Antibody Mutations at the Surface of an HxlR Family Regulator

An arginine on one of the target's helices reaches between the two chains of the starting antibody, meeting heavy-chain glutamates and a light-chain glutamine. The target is a DNA-binding HxlR family transcriptional regulator from Rhodobacterales, and the binder is an antibody Fv. All structures and outcomes here come from computed predictions, not measurements.

Target sequence: MFETRTTEKLAEAPALESIGDRWTLLIIWASLNGVTRFDDYQRHLGVARNILSTRLSRLVEQGILVKRPVHEGARRLEYRITPKGADLRIALTEIERWGAKWNGPSV

Starting antibody: VH: EVQLVQSGAEVKKPGSSVKVSCKASGGSFRNSAFSWVRQAPGQGLEWMGVIDVILGIASYAQKFQGRVTITADESTSTAYMELSSLRSEDTAVYYCAREDFDRPDSESWGQGTLVTVSS VL: NFMLTQPHSVSESPGKTVTISCTRSSGKIGAGPVQWYQQRPGSAPTTVIYEDDERASGVPDRFSGSIDSSSNSASLTISGLKTEDEADYYCQSVDASTDDVVFGGGTKLTVL

Structure prediction before any mutation:
Amino acid sequence: MFETRTTEKLAEAPALESIGDRWTLLIIWASLNGVTRFDDYQRHLGVARNILSTRLSRLVEQGILVKRPVHEGARRLEYRITPKGADLRIALTEIERWGAKWNGPSV
Amino acid sequence: EVQLVQSGAEVKKPGSSVKVSCKASGGSFRNSAFSWVRQAPGQGLEWMGVIDVILGIASYAQKFQGRVTITADESTSTAYMELSSLRSEDTAVYYCAREDFDRPDSESWGQGTLVTVSS
Amino acid sequence: NFMLTQPHSVSESPGKTVTISCTRSSGKIGAGPVQWYQQRPGSAPTTVIYEDDERASGVPDRFSGSIDSSSNSASLTISGLKTEDEADYYCQSVDASTDDVVFGGGTKLTVL
Repeated sequence: MFETRTTEKLAEAPALESIGDRWTLLIIWASLNGVTRFDDYQRHLGVARNILSTRLSRLVEQGILVKRPVHEGARRLEYRITPKGADLRIALTEIERWGAKWNGPSV
Repeated sequence: EVQLVQSGAEVKKPGSSVKVSCKASGGSFRNSAFSWVRQAPGQGLEWMGVIDVILGIASYAQKFQGRVTITADESTSTAYMELSSLRSEDTAVYYCAREDFDRPDSESWGQGTLVTVSS
Repeated sequence: NFMLTQPHSVSESPGKTVTISCTRSSGKIGAGPVQWYQQRPGSAPTTVIYEDDERASGVPDRFSGSIDSSSNSASLTISGLKTEDEADYYCQSVDASTDDVVFGGGTKLTVL
């Protein structure tokens, strides 16, 4: 194929630009698996506080996560996945499945 | 407890570079991150960047992009910050800070390193 | 880039309560976690509050942090003020658009 569009279109893919960095994808995956507290994200991911803060802030700004009370009437807040964020489960599951097929340990 | 000991004060000429070290003792060096923060005389705190030791990946404040390099050496348990193309406004105390990924409520700071840039 | 604006100085008597404000100039204060640092003269800063309202290890419970969305600000509150609380206090947040960590200008707390 003589088209250079495939590379340019991938480089111009807005979804990959917004969520394609390693930490952002790992945070979304953790959120889909029930992680909600800053300290728990840090322990599970092994990421510097300032980096984690930046990525969580970006995800809240993008509407993928929301900060909300840990329970009705609570003052403490947690990060919860939104419907927009939850729609990514299928995509992330397929990435994990692809990794297990091609890059995981032999069976 | 983790202790951070920084290299001694330095006097530098404009246009040169400085490399400040931050040696950690105690705790897990690998499971940590090191941040660099500076403070000009009589002024507030300014974040420069951070390195994740295991990954060897650093992130830099946009103001310092292209002038700062942050590294970590596991074999000596030492983090480094190098600032190039020094100017008089780079005169400051440079601090390292360490966070432990297993104890997010705990943070250690070095004693600070005064870097004076004068002609 | 946003700015975090703090009062230059505040003062209060021992035993009283003081509140130090930190107002974000653009974007929402709650969009990123706020941290608070204490710095005594000649010393390195130390973290007192992280994640808006979590106390760092060893910090007395008379220190508390809060967020006020209506004023787009964060606050550090110190009750039962002691002379050893005399220090500079800095708030800090993150700019999601640049990945920069932003410090407030600092507040000198005097205990009279």

Residues are numbered sequentially along each chain, without an antibody numbering scheme. Each mutant is compared with the parent, the best design so far, which changes only where stated.

1. Might heavy-chain L55Y + light-chain E54Q be expected to bind the target more poorly? No; it should bind better, and it becomes the parent. In CDR-H2, leucine rests against target W23. Tyrosine keeps that contact, reaches target R22 and hydrogen-bonds to the backbone of L45. In CDR-L2, glutamine gives up salt bridges to target R37 and R76 but still touches R76. The tyrosine's added reach plausibly helps, though neither mutation is tested alone.

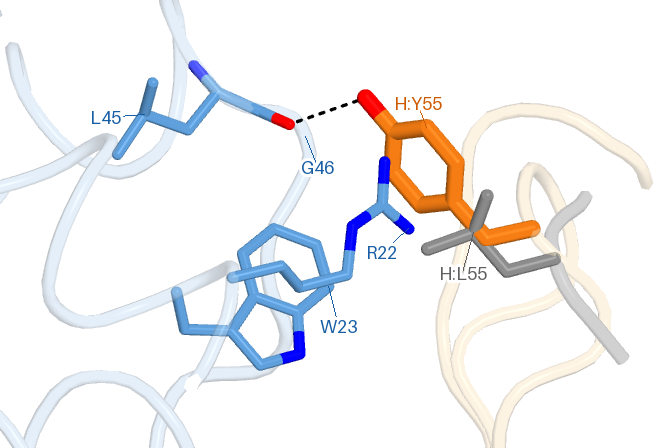
Heavy-chain L55Y near target R22, W23 and L45, with the old side chain gray, the new one orange and target residues blue. Each close-up shows one of several predicted models, with close polar atoms joined by dashes; some don't hold up in repeat predictions, and the text doesn't count them.

2. Is light-chain V94A predicted to favor or disfavor binding? It does neither. The CDR-L3 valine lies against target S53 and T54, which alanine only grazes. Those valine contacts appear dispensable.

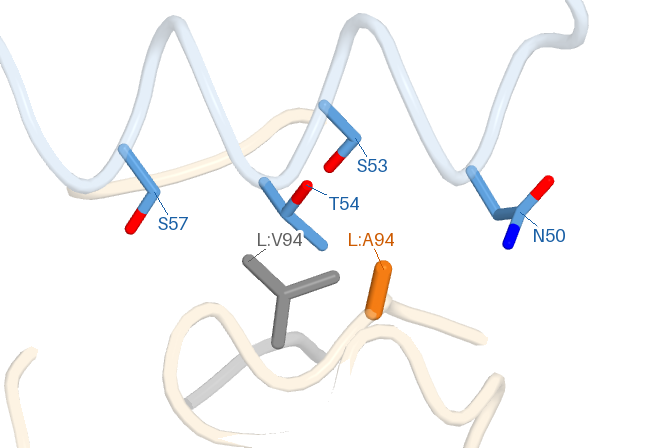
Light-chain V94A near target N50, S53, T54 and S57.

3. Would heavy-chain Y55R make predicted binding worse or better? Neither. Arginine preserves the contacts with target R22, W23 and the L45 backbone. It adds a hydrogen bond to the target's G46 backbone but brings positive charge near R22, and these effects may cancel.

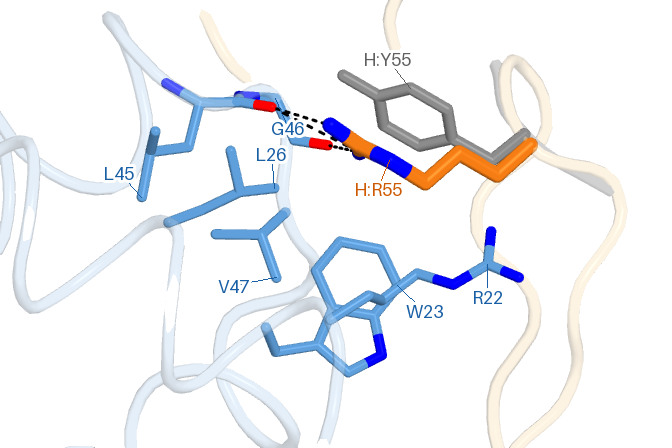
Heavy-chain Y55R near target R22, W23, L45 and G46.

4. Which is expected to bind more tightly, heavy-chain D52T or the parent? Neither; they look equivalent. The CDR-H2 aspartate touches target W23, while threonine merely brushes G46 and A48. A negative charge seems unnecessary here.

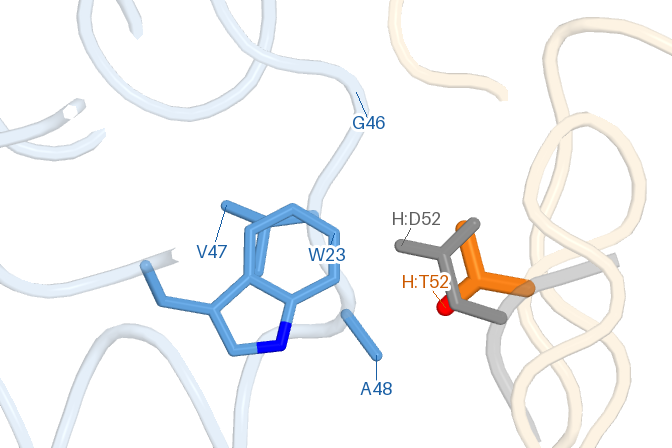
Heavy-chain D52T near target W23, G46 and A48.

5. Does light-chain P33N disrupt the modelled association? No, it promotes association, and this mutant becomes the parent. The CDR-L1 proline contacts target F38 and S53, whereas asparagine keeps only F38. Elsewhere, heavy-chain D52 settles against target V47 and A48, and light-chain Q35 loses its hydrogen bond to target R49. These mixed changes do not clearly explain the gain.

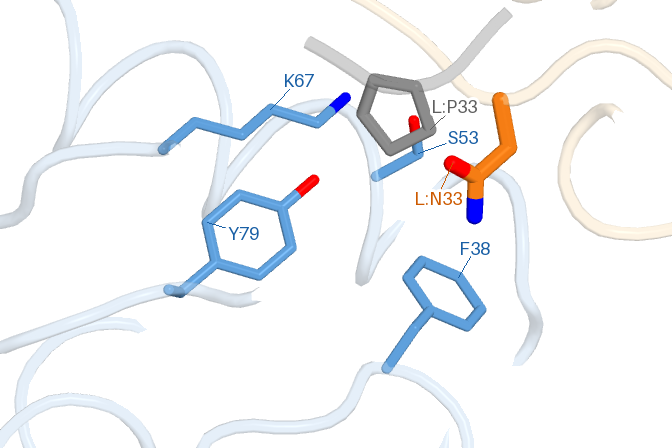
Light-chain P33N near target F38, S53 and Y79.

6. Might heavy-chain A33L + light-chain S97N be expected to bind more poorly? Yes, far poorer binding is expected. In the parent, the CDR-H1 alanine sits against target A48, while the CDR-L3 serine hardly reaches target R58. The mutant cannot be placed reliably on the target. Leucine may be too large for the space beside A48, but the light-chain mutation could also contribute.

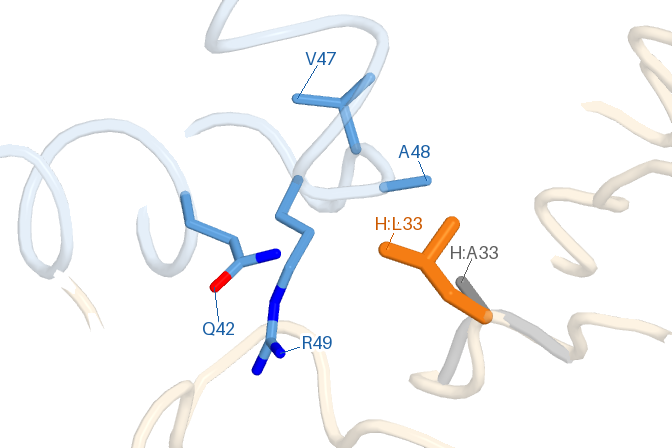
Heavy-chain A33L, overlaid on the parent's pose, near target V47, A48 and R49.

7. Does heavy-chain D52F favor or disfavor predicted binding? It strongly disfavors it. Aspartate now lies against target V47 and A48 and hydrogen-bonds to the A48 backbone. Phenylalanine also reaches target W23 and I51 but cannot make that bond, and heavy-chain A33 and V50 both lose contact with A48. Since threonine is tolerated, the likelier problem is bulk that pushes the neighbors off this target loop.

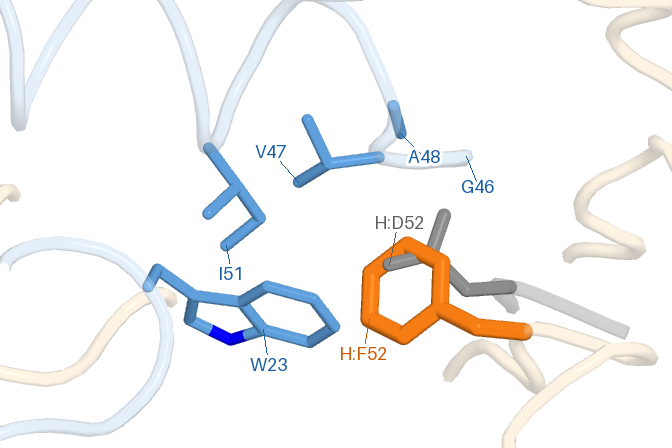
Heavy-chain D52F near target W23, V47, A48 and I51.

8. Would heavy-chain Y55T + light-chain G30N make modelled binding worse or better? Much worse. Threonine still touches target W23 but lacks tyrosine's hydrogen bond to the L45 backbone. In CDR-L1, asparagine keeps glycine's backbone bond to target K67. The shortened heavy-chain residue is the more visible suspect, although replacing a flexible glycine may carry its own cost.

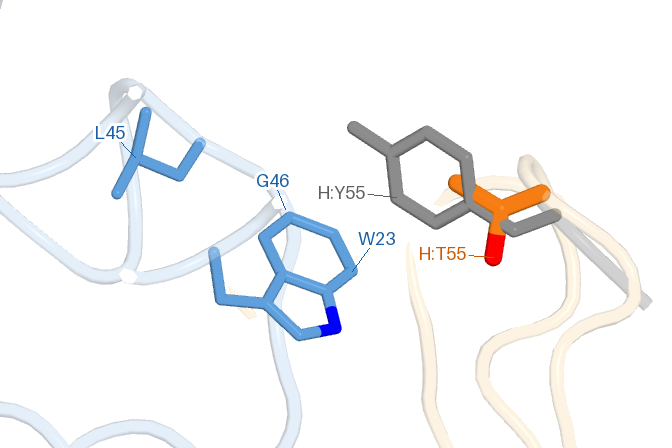
Heavy-chain Y55T near target W23, L45 and G46.

9. Which is predicted to bind more tightly, light-chain G30D+N33M or the parent? They look equivalent. Aspartate retains the backbone bond to target K67. Methionine keeps asparagine's contact with target F38, adds Y79 and bonds through its backbone to S53. Extra contacts need not mean a better design.

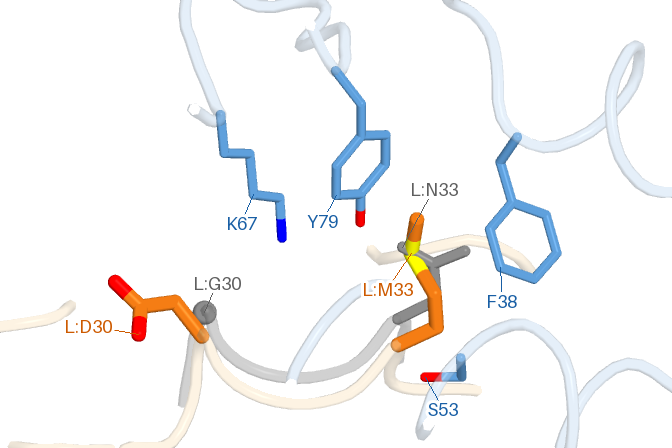
Light-chain G30D+N33M near target F38, S53, K67 and Y79.

10. Does light-chain N33V disrupt the predicted association? No, association is essentially unaffected. Valine also leans on target F38, and its backbone hydrogen-bonds to S53. With such different side chains tolerated, the gain in mutant 5 may come from removing proline, which constrains the backbone and lacks an amide hydrogen.

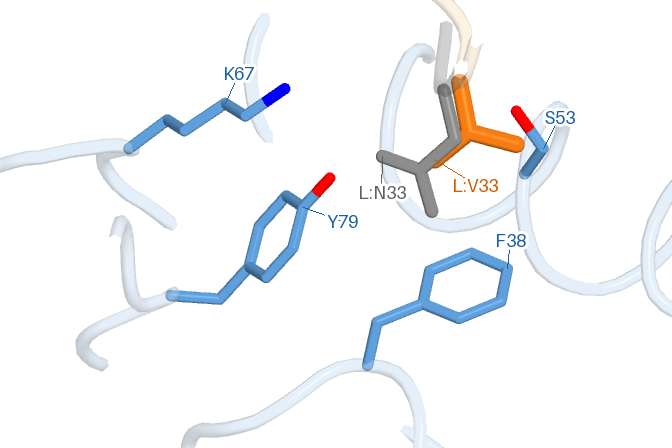
Light-chain N33V near target F38 and S53.

11. Might light-chain A96S be expected to bind more poorly? No; binding should be similar. Either residue at this CDR-L3 position touches target T54 and bonds through its backbone to R58. The added hydroxyl finds no evident target partner.

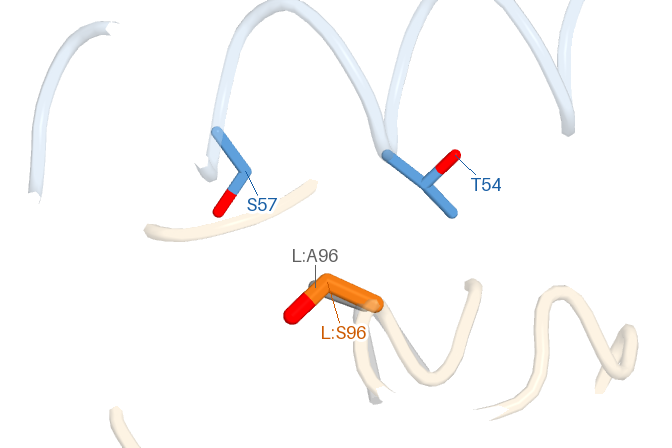
Light-chain A96S near target T54 and S57.

12. Is heavy-chain E99R predicted to favor or disfavor binding? It greatly disfavors binding. The CDR-H3 glutamate forms a salt bridge with target R49 and hydrogen-bonds to both the R49 backbone and Q42. The mutant yields no trustworthy bound structure. Arginine probably fails because it replaces a hydrogen-bond acceptor with a longer donor and sets two positive charges together.

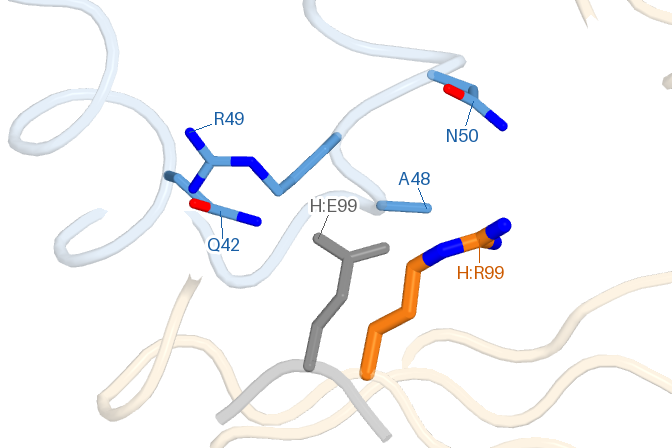
Heavy-chain E99R near target Q42, A48 and R49.

13. Would heavy-chain I57V + light-chain D99W make computed binding worse or better? Neither better nor worse. In CDR-H2, valine keeps isoleucine's contact with target R22. In CDR-L3, aspartate forms salt bridges with target R55 and R58 and hydrogen bonds with N50 and T54. Tryptophan instead lies against target D21, R55 and R58. Aromatic rings pair well with arginines, which may offset the lost polar bonds.

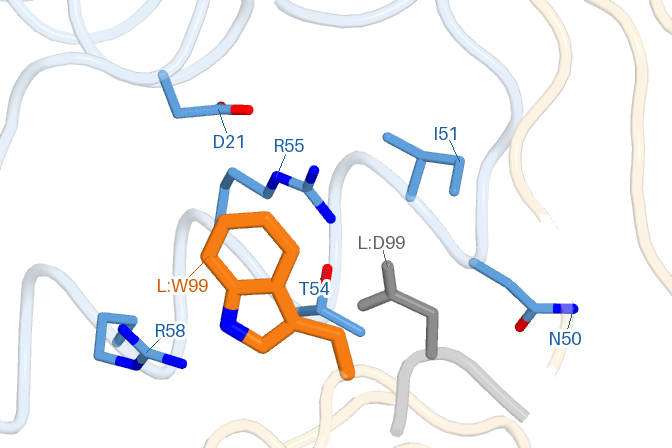
Light-chain D99W near target D21, T54, R55 and R58.

14. Which is expected to bind more tightly, light-chain G32V+V94A or the parent? The mutant, which becomes the new parent. The CDR-L1 glycine only skims target S53, whereas valine there nestles against S53 and T54. Meanwhile, alanine in CDR-L3 largely withdraws from target N50 and T54. Because V94A alone is neutral in mutant 2, albeit in an earlier parent, G32V probably supplies the gain by covering this helix surface.

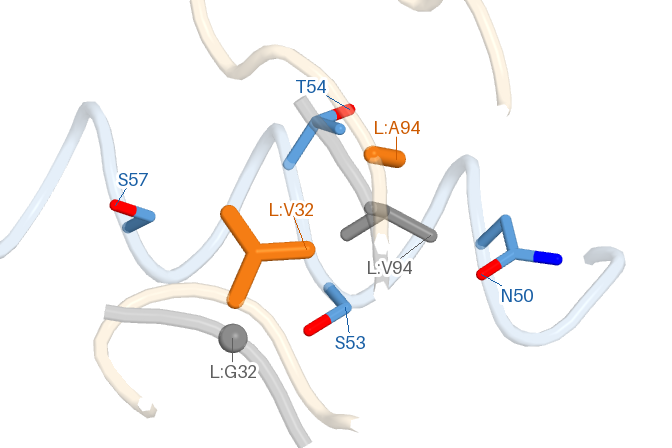
Light-chain G32V+V94A near target N50, S53 and T54.

15. Does heavy-chain I54L+S106E disrupt the modelled association? No, association is about the same. In CDR-H2, isoleucine grazes target G46, and leucine grazes L45 and G46. Neither serine nor glutamate in CDR-H3 makes a lasting target contact. Both positions seem peripheral.

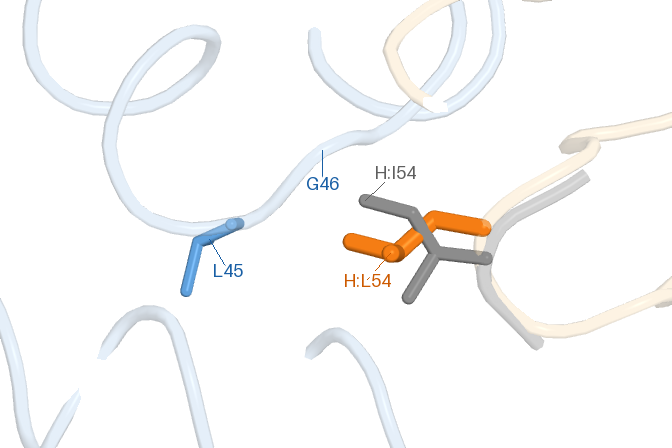
Heavy-chain I54L near target L45 and G46.

16. Might heavy-chain A33W+F101T be expected to bind more poorly? Yes, much poorer binding is expected. The parent's alanine meets target A48, and its CDR-H3 phenylalanine covers target Q42, G46 and V47. No dependable complex emerges for the mutant. Tryptophan may crowd the loop, as suspected for leucine in mutant 6, and threonine may leave it uncovered, but the effects cannot be separated.

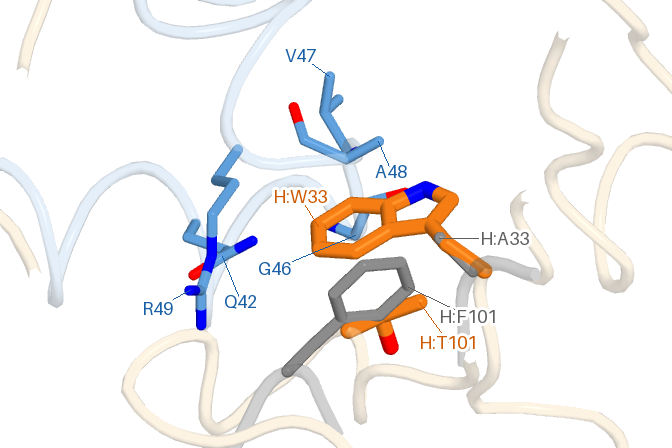
Heavy-chain A33W+F101T, overlaid on the parent's pose, near target Q42, G46, V47 and A48.

17. Does heavy-chain I57L+F101Y favor or disfavor predicted binding? It does neither. Leucine keeps isoleucine's contact with target W23 but loses R22. Tyrosine covers target Q42, G46 and V47 as phenylalanine does, adding a hydrogen bond to the G46 backbone. The shared aromatic ring may be what matters.

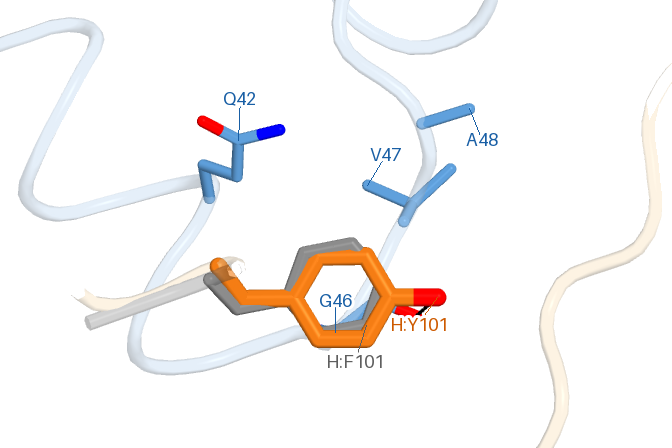
Heavy-chain F101Y near target Q42, G46 and V47.

18. Would light-chain Q35W make predicted binding worse or better? Worse. Glutamine rests against target R49 and hydrogen-bonds to N50. Tryptophan contacts target F38 and R49 but loses the N50 bond. Heavy-chain P104 also loses its backbone bond to R49, although heavy-chain E107 gains a salt bridge there. The large ring seems to disturb the polar network around this arginine.

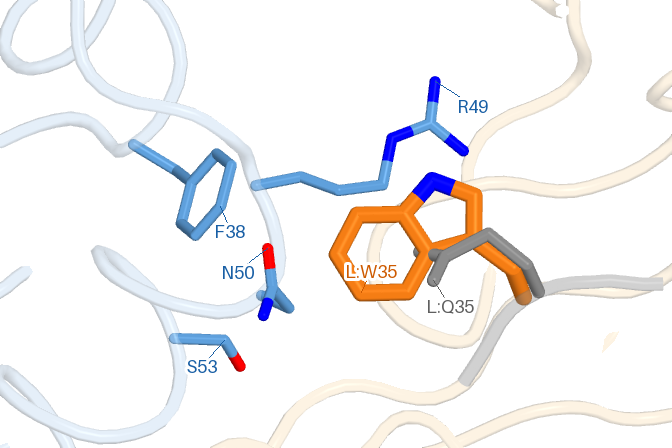
Light-chain Q35W near target F38, R49 and N50.

The best design overall is mutant 14, which carries heavy-chain L55Y and light-chain G32V+P33N+E54Q+V94A. It is predicted to bind far better than the starting antibody, and its interface is modelled with confidence.

Final antibody: VH: EVQLVQSGAEVKKPGSSVKVSCKASGGSFRNSAFSWVRQAPGQGLEWMGVIDVIYGIASYAQKFQGRVTITADESTSTAYMELSSLRSEDTAVYYCAREDFDRPDSESWGQGTLVTVSS VL: NFMLTQPHSVSESPGKTVTISCTRSSGKIGAVNVQWYQQRPGSAPTTVIYEDDQRASGVPDRFSGSIDSSSNSASLTISGLKTEDEADYYCQSADASTDDVVFGGGTKLTVL

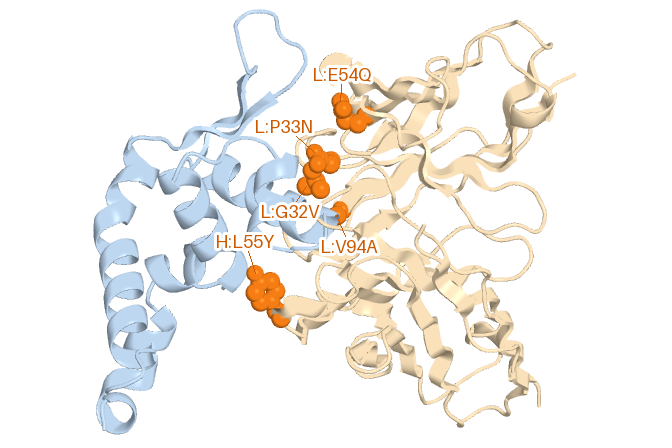
The whole final complex, with the target pale blue, the binder pale orange and side chains that differ from the start as orange spheres.

The predictions favor a heavy chain fitted closely around the target's stretch from L45 to R49. They favor glutamate at heavy-chain 99 for target Q42 and R49, and apparently an aromatic ring at heavy-chain 101 over target G46 and V47. Heavy-chain 55 seems to want a long hydrogen-bond donor, tyrosine or arginine, that spans target W23 and the L45 backbone. Compact residues appear to suit heavy-chain 33 and 52, beside target A48.

On the light chain, the predictions favor valine at 32 against target S53 and T54, asparagine, valine or methionine over proline at 33, and glutamine at 35 beside target R49 and N50. Light-chain 94, 96 and 99 accept the substitutions tried. The changes to avoid are a positive charge at heavy-chain 99, large rings at heavy-chain 52 or light-chain 35 and, on the less certain evidence of paired mutations, bulk at heavy-chain 33 or short side chains at heavy-chain 55 and 101.